# Designing a minibinder against YqeC

Target sequence: MGLAEELGIGRGITAVIGSGGKTSLLDALARELDGTVVLTTTTHVLPFGCPVLTDADEKDVEQAFWYSRVVCVGTPTGDGSGKLAAPRLKMRTLSVLADYVLVEADGAARHPLKAHADHEPVIPQEADRVVQVVGASGFGRPVTEAVHRPELFCRLAGCDATDVATPQLVARAVAAEHAAGLRADVLLLSQIAAGGGDDATAFEQALRAEGDQVPVVRWDALA

Starting binder sequence: MSEKEEKIEKLAEKVGQILRNAKYSFRIFKRIKKAEGKGELTPDDLKEFIEKMIENLKKLLKEV

Modelled complex:
């Protein structure tokens, strides 16, 4: 039984926010889901390994689905990065054209952990489900290395930039953002290394100790 | 493999993709009709869908 079911992902629009493992999650969901999938973004994302439709209209997307179950839709950023920005099509229109619309709604600048600025995440109001990703590969690493927006993280967690991003500090920051209104219907703890179960358990316990009841799903990357 | 044979293999794969995706394409077709305000589908709607599939196959045929 698959990751989508564990995360409570159904037909419609799913936004993926947070940090380490979002692209891997989107790829895995696209492979697992039985139906048509649009992969897209409200921010900026590198293209996925499926057909990429730039500046597509409804007919372009409908046409592409004759040849592929999964398509990526967006606009070019034009900055030489190769990234895609948000599509011209509205999220509601995409949800008519596909069984699943998976939206990368947050950037993490390749960090396993992050705090959110005021303009982040950019969750579509139509989102039926919001999955927050926290990368366990960041646990035990210096905040300045593992965390996108480390100064903001430290204010949320009540720590110093010289601190290590322990499961407890990360849970405190995550819980603080949820208490301030950041929407997450489920949290995926990704990038769990072999033997990382103790840190995962510590993170979950620390979340509950902060009064945060968000469901946590562990995603092992092991073969 | 010759350039000609490689083109044939690529076109054949596209035919397979159309056939494998037909059930999903029909679901999309239904959703679009519903979004346009259509009630129950009629036999003419199925004919229209089949014609769309045939048009995609004809595009591939023209490349042969």
């Amino acid at each position: 039984m698959g990751l989508a079911e564990e995360l409570g992902i159904g037909r419609g629009i799913t936004a993926v926010i947070g940090s380490g493992g979002k692209t891997s999650l989107l790829d895995a969901l696209a492979r697992e889901l039985d139906g048509t999938v649009v992969l897209t973004t409200t921010t900026h994302v590198l293209p996925f390994g499926c057909p990429v439709l730039t500046d597509a209209d409804e007919k372009d997307v409908e046409q592409a689905f004759w040849y592929s179950r999964v398509v990526c839709v967006g606009t070019p950023t034009g900055d030489g990065s190769g990234k895609l920005a948000a599509p011209r099509l509205k999220m509601r229109t995409l949800s008519v054209l596909a069984d699943y619309v998976l939206v990368e709604a947050d950037g993490a600048a390749r960090h396993p952990l992050k705090a959110h600025a005021d303009h982040e995440p950019v969750i579509p109001q139509e989102a039926d489900r919001v999955v927050q990703v926290v990368g366990a590969s960041g646990f035990g690493r210096p905040v300045t290395e593992a965390v996108h927006r480390p100064e903001l993280f430290c204010r949320l967690a009540g720590c110093d930039a010289t601190d290590v991003a322990t499961p407890q500090l990360v849970a405190r920051a995550v819980a603080a953002e949820h208490a301030a209104g950041l929407r997450a219907d489920v949290l995926l703890l990704s990038q769990i290394a072999a033997g990382g179960g103790d840190d995962a358990t510590a993170f979950e316990q620390a979340l509950r100790a902060e009064g945060d009841q968000v469901p946590v799903v562990r995603w092992d990357a092991l073969a | 493999m010759s350039e000609k044979e490689e083109k044939i293999e690529k076109l054949a794969e596209k035919v397979g993709q159309i056939l494998r995706n037909a059930k999903y394409s029909f679901r999309i077709f239904k959703r679009i009709k519903k979004a346009e305000g259509k009630g129950e589908l009629t036999p003419d709607d199925l004919k229209e869908f089949i014609e769309k599939m045939i048009e995609n196959l004809k595009k591939l045929l023209k490349e042969v």

The target is the putative selenium-dependent hydroxylase accessory protein YqeC from Coriobacteriales, or possibly one domain of it. Its site includes a helix bearing Glu62, Gln63, Phe65, Trp66 and Tyr67, another bearing Val96 and Leu97, and loops carrying Arg11, Asp34, Gly35, Thr36, Arg69 and Asp99.

All swaps are in the 64-residue, two-helix binder, and the starting design is the first lead. Every structure and outcome here comes from computation, not experiment.

## 1. How does Phe49Asn/Leu60Phe compare with the start?

It underperforms badly in silico and has no reliable pose. In the starting design, Phe49 and Leu60 on helix 2 rest against the target's Trp66 and Tyr67. Polar asparagine may cover a ring poorly, or phenylalanine may crowd position 60.

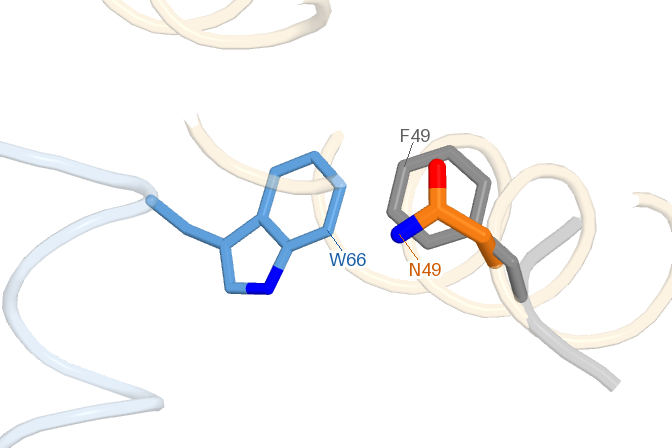
Phe49Asn beside the target's Trp66, with the old side chain gray, the new one orange and target residues blue. In every panel, a dashed line is a polar contact in that particular model; some don't hold up in repeat predictions, and the text doesn't count them.

## 2. What does Ile18Val/Arg20Glu do?

Predicted binding is improved, and this design becomes the current lead. On helix 1, the smaller Val18 still touches the target's Trp66 and Tyr67, while position 20 makes no lasting contact before or after. Binder Asn56 gains packing against Tyr67, perhaps reflecting a closer fit, but neither swap can be credited alone.

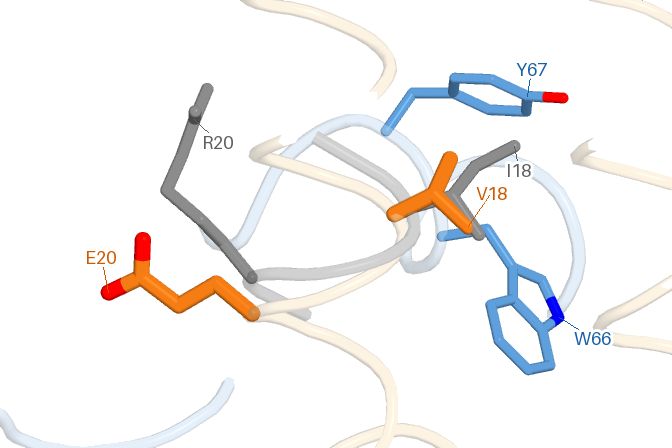
Ile18Val/Arg20Glu with the target's Trp66 and Tyr67.

## 3. How does Ile28Ser/Asn56Asp fare?

It is expected to be a much weaker binder, and its placement is uncertain. The lead's Ile28 nestles among the target's Thr36, Phe65 and Leu97, while Asn56 hydrogen-bonds to Gln63 and Tyr67. Serine gives up nonpolar bulk, and aspartate replaces a hydrogen-bond donor with a charge; either could be costly.

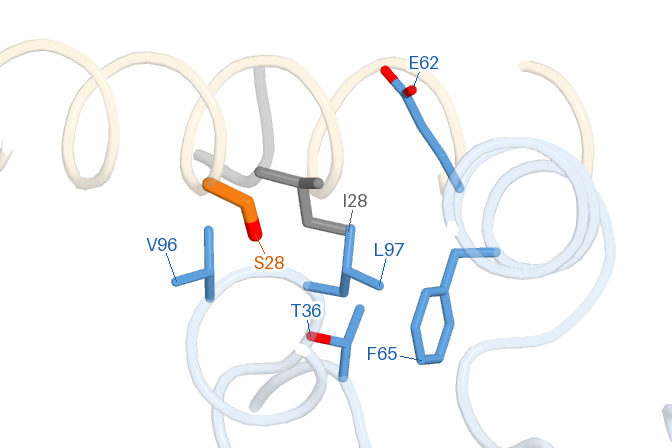
Ile28Ser, laid onto the earlier design's pose, with the target's Thr36, Glu62, Phe65, Val96 and Leu97.

## 4. What follows from Asn21Leu/Lys52Met?

The pair is predicted to weaken binding. Asn21 hydrogen-bonds to the target backbone at Phe65 and Trp66, which leucine's side chain cannot do; it lies against Tyr67, Ser68 and Arg69 instead. Met52 trades a salt bridge with the target's Glu62 for contact with Trp66. The new packing apparently fails to repay the polar losses.

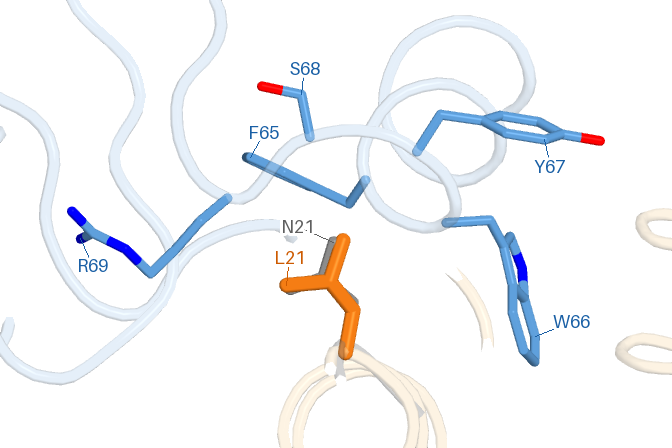
Asn21Leu with the target's Phe65 through Arg69.

## 5. How does Tyr24Trp/Arg31Lys perform?

Predicted binding is sharply reduced. Trp24 keeps tyrosine's packing on the target's Gly35, Thr36 and Arg69 but loses the hydrogen bond to Asp34. Lys31 bonds to the target backbone at Ser95 and Ala98 rather than Val96, and drops the Asp99 salt bridge. Keeping aromaticity and charge seems insufficient when the polar groups change geometry.

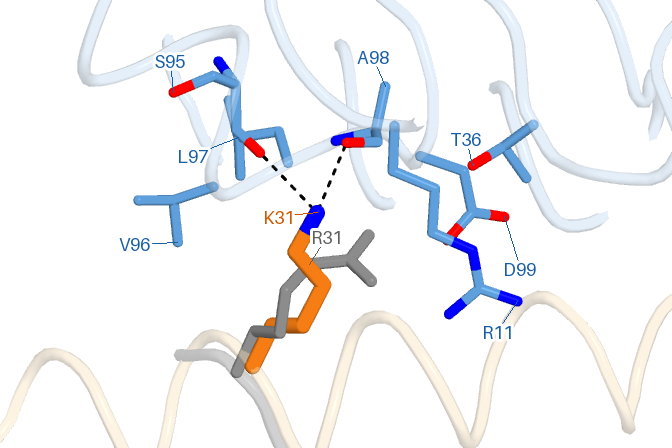
Arg31Lys with the target's Arg11, Thr36 and Ser95 through Asp99.

## 6. What about Ile28Thr/Arg31Phe?

This design falls far short of the current lead in silico. Thr28 touches the target's Glu62 and Leu97 and bonds to Leu97's backbone, but leaves Thr36 and Phe65. Phe31 removes a like-charge pairing with the target's Arg11, yet forfeits the Asp99 salt bridge and Val96 backbone bond. The losses probably outweigh that relief.

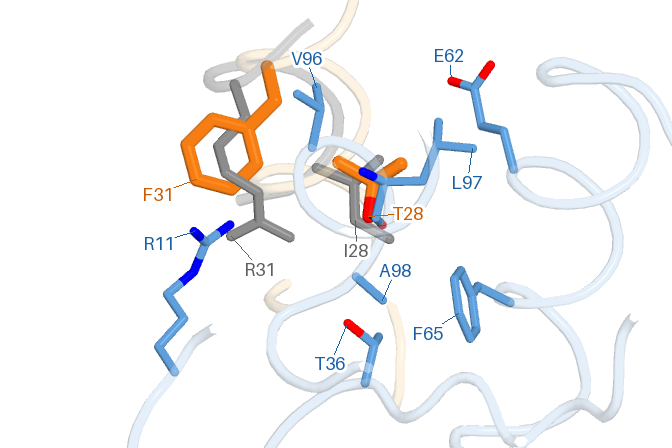
Ile28Thr/Arg31Phe with the target's Arg11, Thr36, Glu62, Phe65 and Val96 through Ala98.

## 7. What is the effect of Gln17Val/Asn56Trp?

Binding is predicted to weaken greatly, and no dependable pose emerges. Both original residues touch the target's Tyr67, and Asn56 also contacts Gln63 and Trp66. Tryptophan may be too bulky to replace that hydrogen-bonding amide, though Val17 could contribute too.

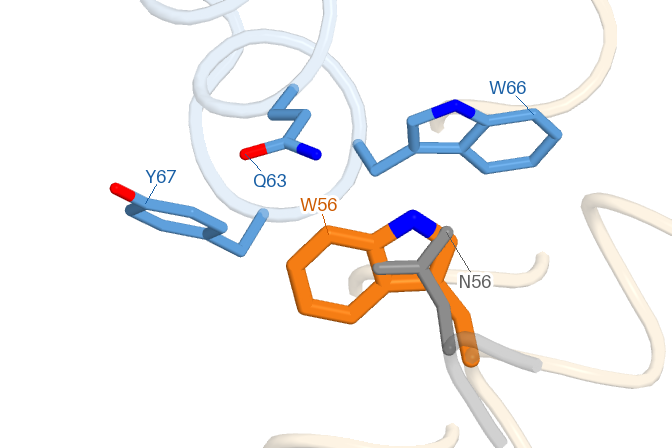
Asn56Trp with the target's Gln63, Trp66 and Tyr67.

## 8. Where does Tyr24Arg/Leu60Ile stand?

It underperforms in silico. Arg24 retains the packing against the target's loops but, like tryptophan, misses the Asp34 hydrogen bond, suggesting that tyrosine's hydroxyl matters. Ile60, branched nearer the backbone than leucine, only grazes the target's Tyr67.

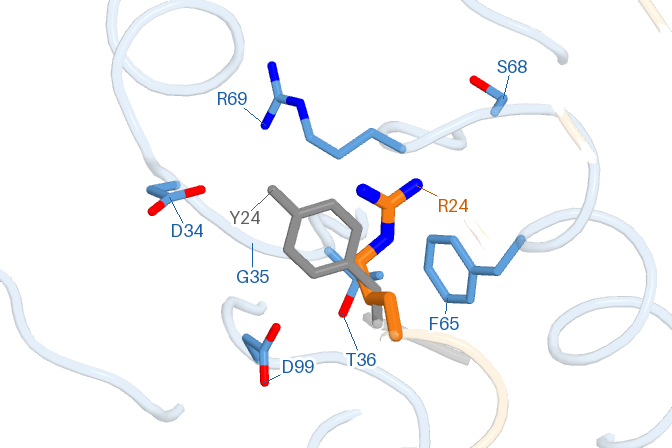
Tyr24Arg with the target's Asp34, Gly35, Thr36, Phe65, Ser68, Arg69 and Asp99.

## 9. What comes of Ser25Ile/Met53Phe?

A weaker binder is expected. Both positions still touch the target's Trp66, and Ile25 adds Phe65. However, binder Asn21 loses its packing on Trp66, Ile28 leaves Phe65, and the Lys52 salt bridge opens. The added nonpolar bulk may displace neighbors.

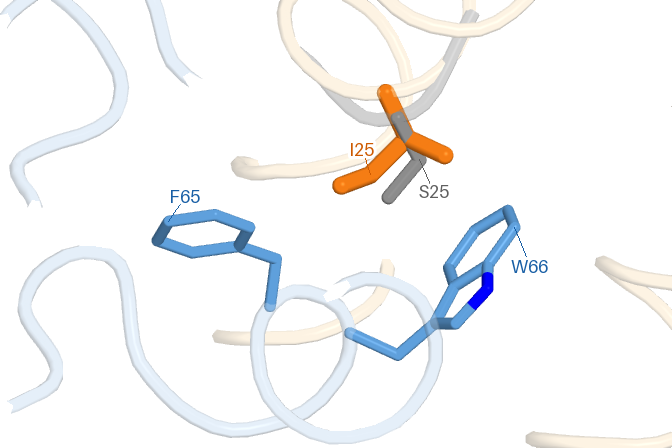
Ser25Ile with the target's Phe65 and Trp66.

## 10. How does Val18Trp/Leu60Met compare?

Predicted binding drops steeply. Trp18 still meets the target's Trp66 and Tyr67, but Met60 makes no lasting contact and binder Asn56 loses its packing on Tyr67. A large ring at 18 may prop helix 2 away, or methionine may simply fit less well than leucine.

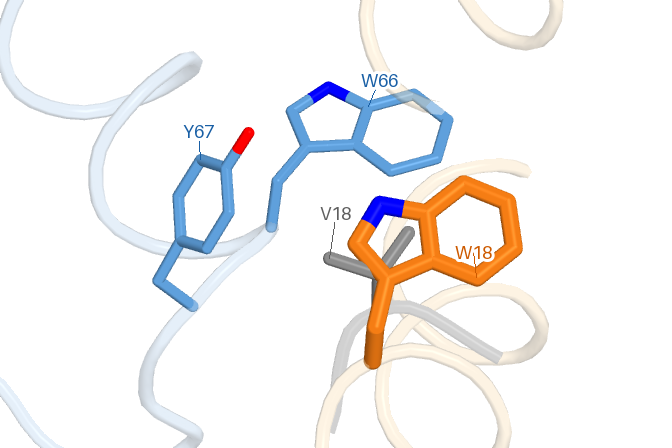
Val18Trp with the target's Trp66 and Tyr67.

## 11. What happens with Arg27Lys/Phe49Leu?

It underperforms by a wide margin in silico. Lys27 fails to keep arginine's salt bridge to the target's Asp99, and Leu49 merely brushes Trp66. Binder Lys52 also shifts from Glu62 to Trp66. Both swaps are conservative, but both shorten a side chain whose reach may matter.

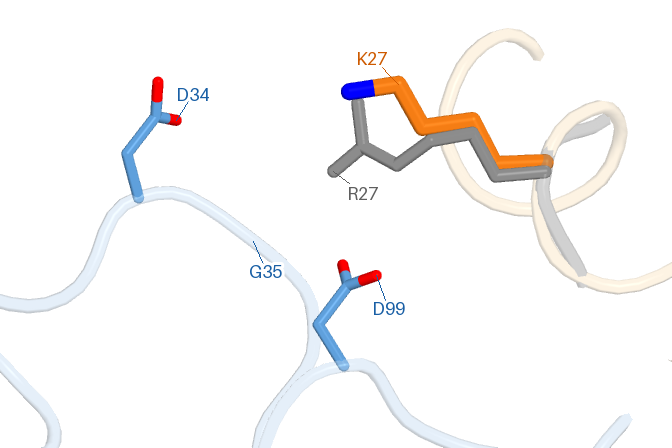
Arg27Lys with the target's Asp34, Gly35 and Asp99.

## 12. How does Arg27Gln/Lys52Asp fare?

Predicted binding is reduced. Neutral Gln27 gives up the salt bridge to the target's Asp99, while Asp52 turns attraction to Glu62 into a like-charge encounter. Both changes plausibly suit these acidic partners poorly.

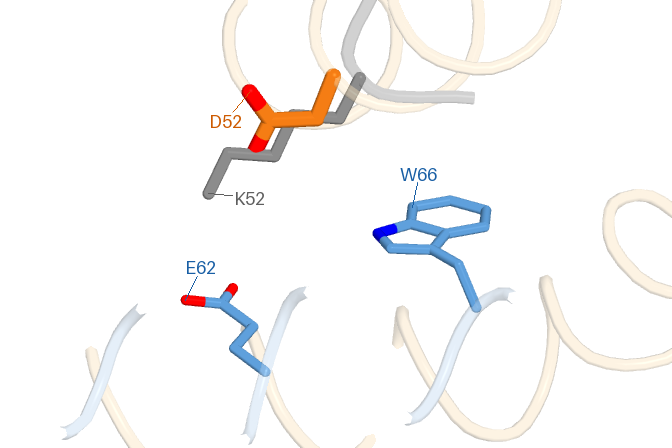
Lys52Asp with the target's Glu62 and Trp66.

## 13. What does Ile32Glu/Lys52His do?

It is expected to bind far more weakly, with no trustworthy pose. Ile32, on helix 1, packs against the target's Glu62 and Leu97, so glutamate would put a negative charge beside an acid and a nonpolar side chain. Mostly neutral histidine is also unlikely to reproduce Lys52's salt bridge.

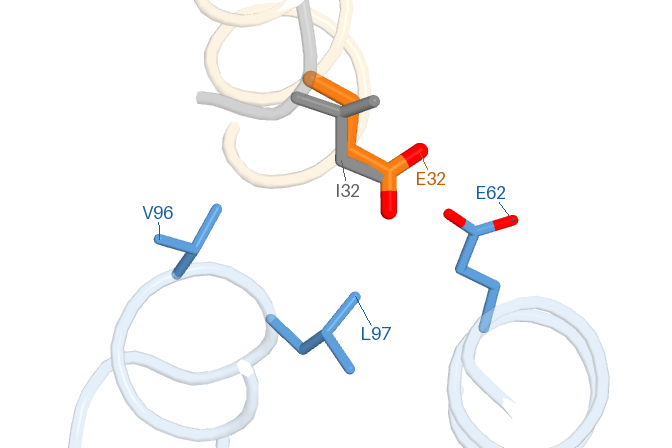
Ile32Glu with the target's Glu62, Val96 and Leu97.

## 14. How does Ser25Asn/Asn56Gln perform?

It outperforms the current lead in silico and replaces it. Asn25 keeps serine's contact with the target's Trp66 and adds both packing and a backbone hydrogen bond at Phe65. Isoleucine could offer only the packing, which may explain the contrast. Gln56 retains the hydrogen bonds to Gln63 and Tyr67, though not the packing on Tyr67.

Binder Arg27 gains a salt bridge to the target's Asp34. Lys52 loses its bridge to Glu62, so that link appears dispensable.

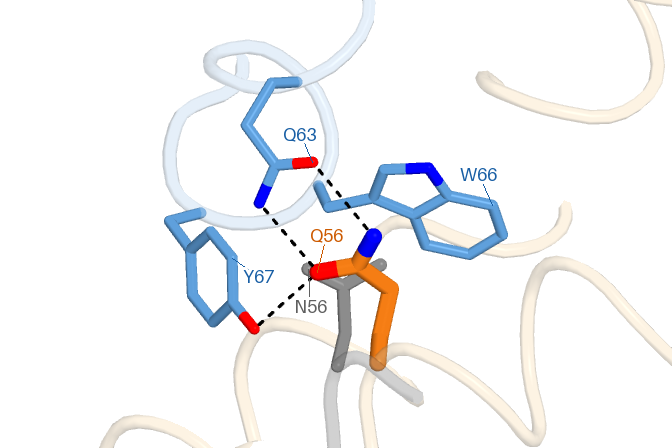
Asn56Gln with the target's Gln63, Trp66 and Tyr67.

## 15. What follows from Arg31Met/Ala35Met?

These swaps are predicted to weaken binding. Met35 improves on alanine's faint contact with the target's Val96, but Met31 abandons the Asp99 salt bridge and the backbone bonds to Val96 and Ala98. Binder Ile28 also drifts off Thr36 and Phe65. Arginine's polar network seems worth more than the added packing.

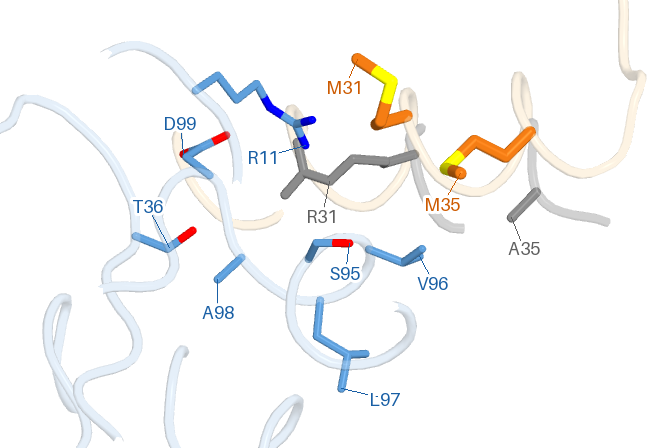
Arg31Met/Ala35Met with the target's Arg11, Thr36 and Ser95 through Asp99.

## 16. What about Leu57Phe/Lys62Ala?

Predicted binding is essentially unchanged, and the current lead stays. Neither of these helix 2 positions holds a contact with the target before or after, which probably explains the tolerance.

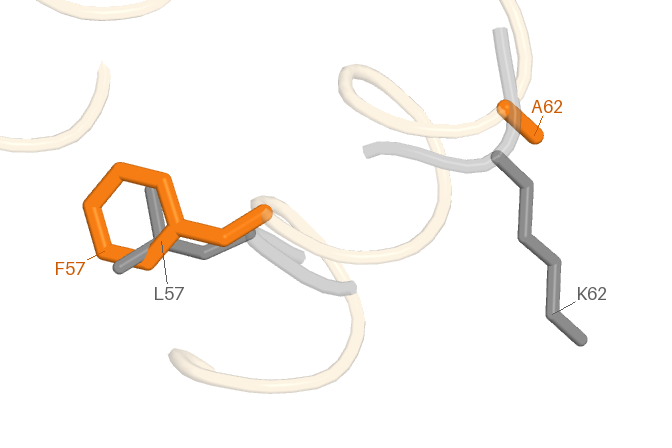
Leu57Phe/Lys62Ala, with no target residue near enough to draw.

## 17. Where does Lys14Met/Met53Leu stand?

It roughly matches the current lead in silico and is not kept. Met14 touches the target's Tyr67 as lysine does, suggesting that the carbon chain matters more than the charge. Leu53 preserves methionine's nonpolar contact with Trp66.

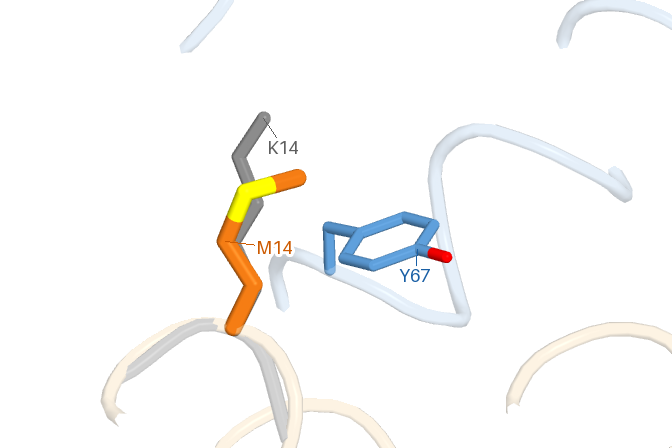
Lys14Met with the target's Tyr67.

## 18. What is the effect of Gln17Asn/Val64Leu?

Binding is expected to stay about the same, so the current lead remains. Asn17 keeps the packing on the target's Tyr67 and adds a bond to its backbone, but binder Arg27 loses its Asp34 salt bridge, perhaps offsetting the gain. Terminal position 64 makes no lasting contact either way.

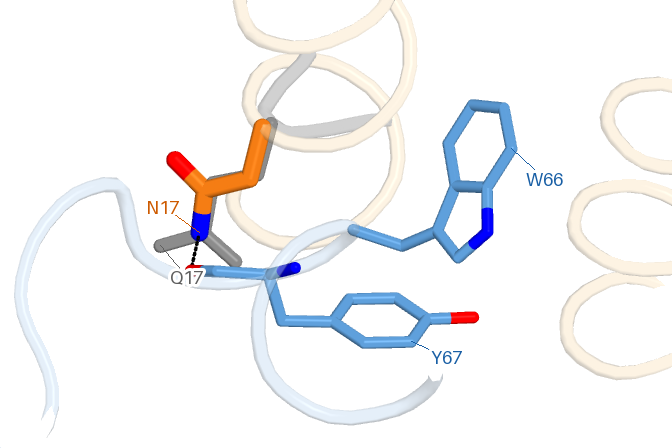
Gln17Asn with the target's Trp66 and Tyr67.

## What this target wants

The best is design 14, which carries Ile18Val/Arg20Glu/Ser25Asn/Asn56Gln. It far outperforms the start in silico, with a confidently modelled interface.

Final sequence: MSEKEEKIEKLAEKVGQVLENAKYNFRIFKRIKKAEGKGELTPDDLKEFIEKMIEQLKKLLKEV

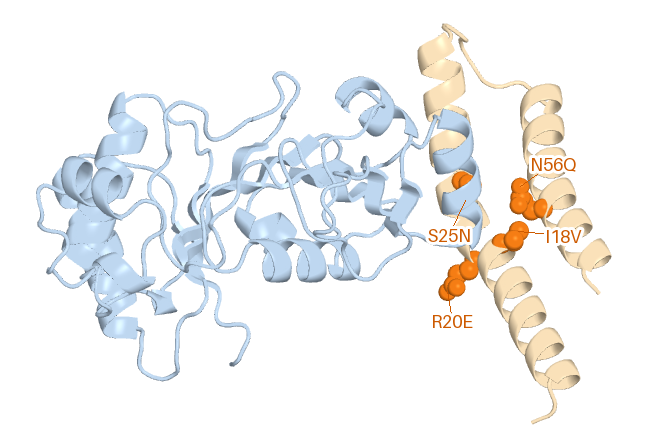
The final complex, with the target pale blue, the binder pale orange and side chains that differ from the start as orange spheres.

Because the swaps come in pairs, preferences at single positions are inferences. Around the target's Trp66 and Tyr67, the predictions favor close nonpolar packing from binder Val18, Phe49, Leu60 and methionine or leucine at 53. They also favor neutral amides: Asn21 and Asn25 for the target backbone, and Gln56 for Gln63 and Tyr67. Positions 14 and 17 allow some variation.

Further along helix 1, they favor Tyr24 for the target's Asp34, arginines at 27 and 31 for Asp99, and isoleucines at 28 and 32 for the surface around Phe65, Leu97 and Glu62.

The predictions argue against large rings at 18 or 56, small polar residues at 28, acids at 32, 52 or 56, and purely nonpolar side chains at 21, 25 or 31. Even lysine appears a poor substitute for either arginine.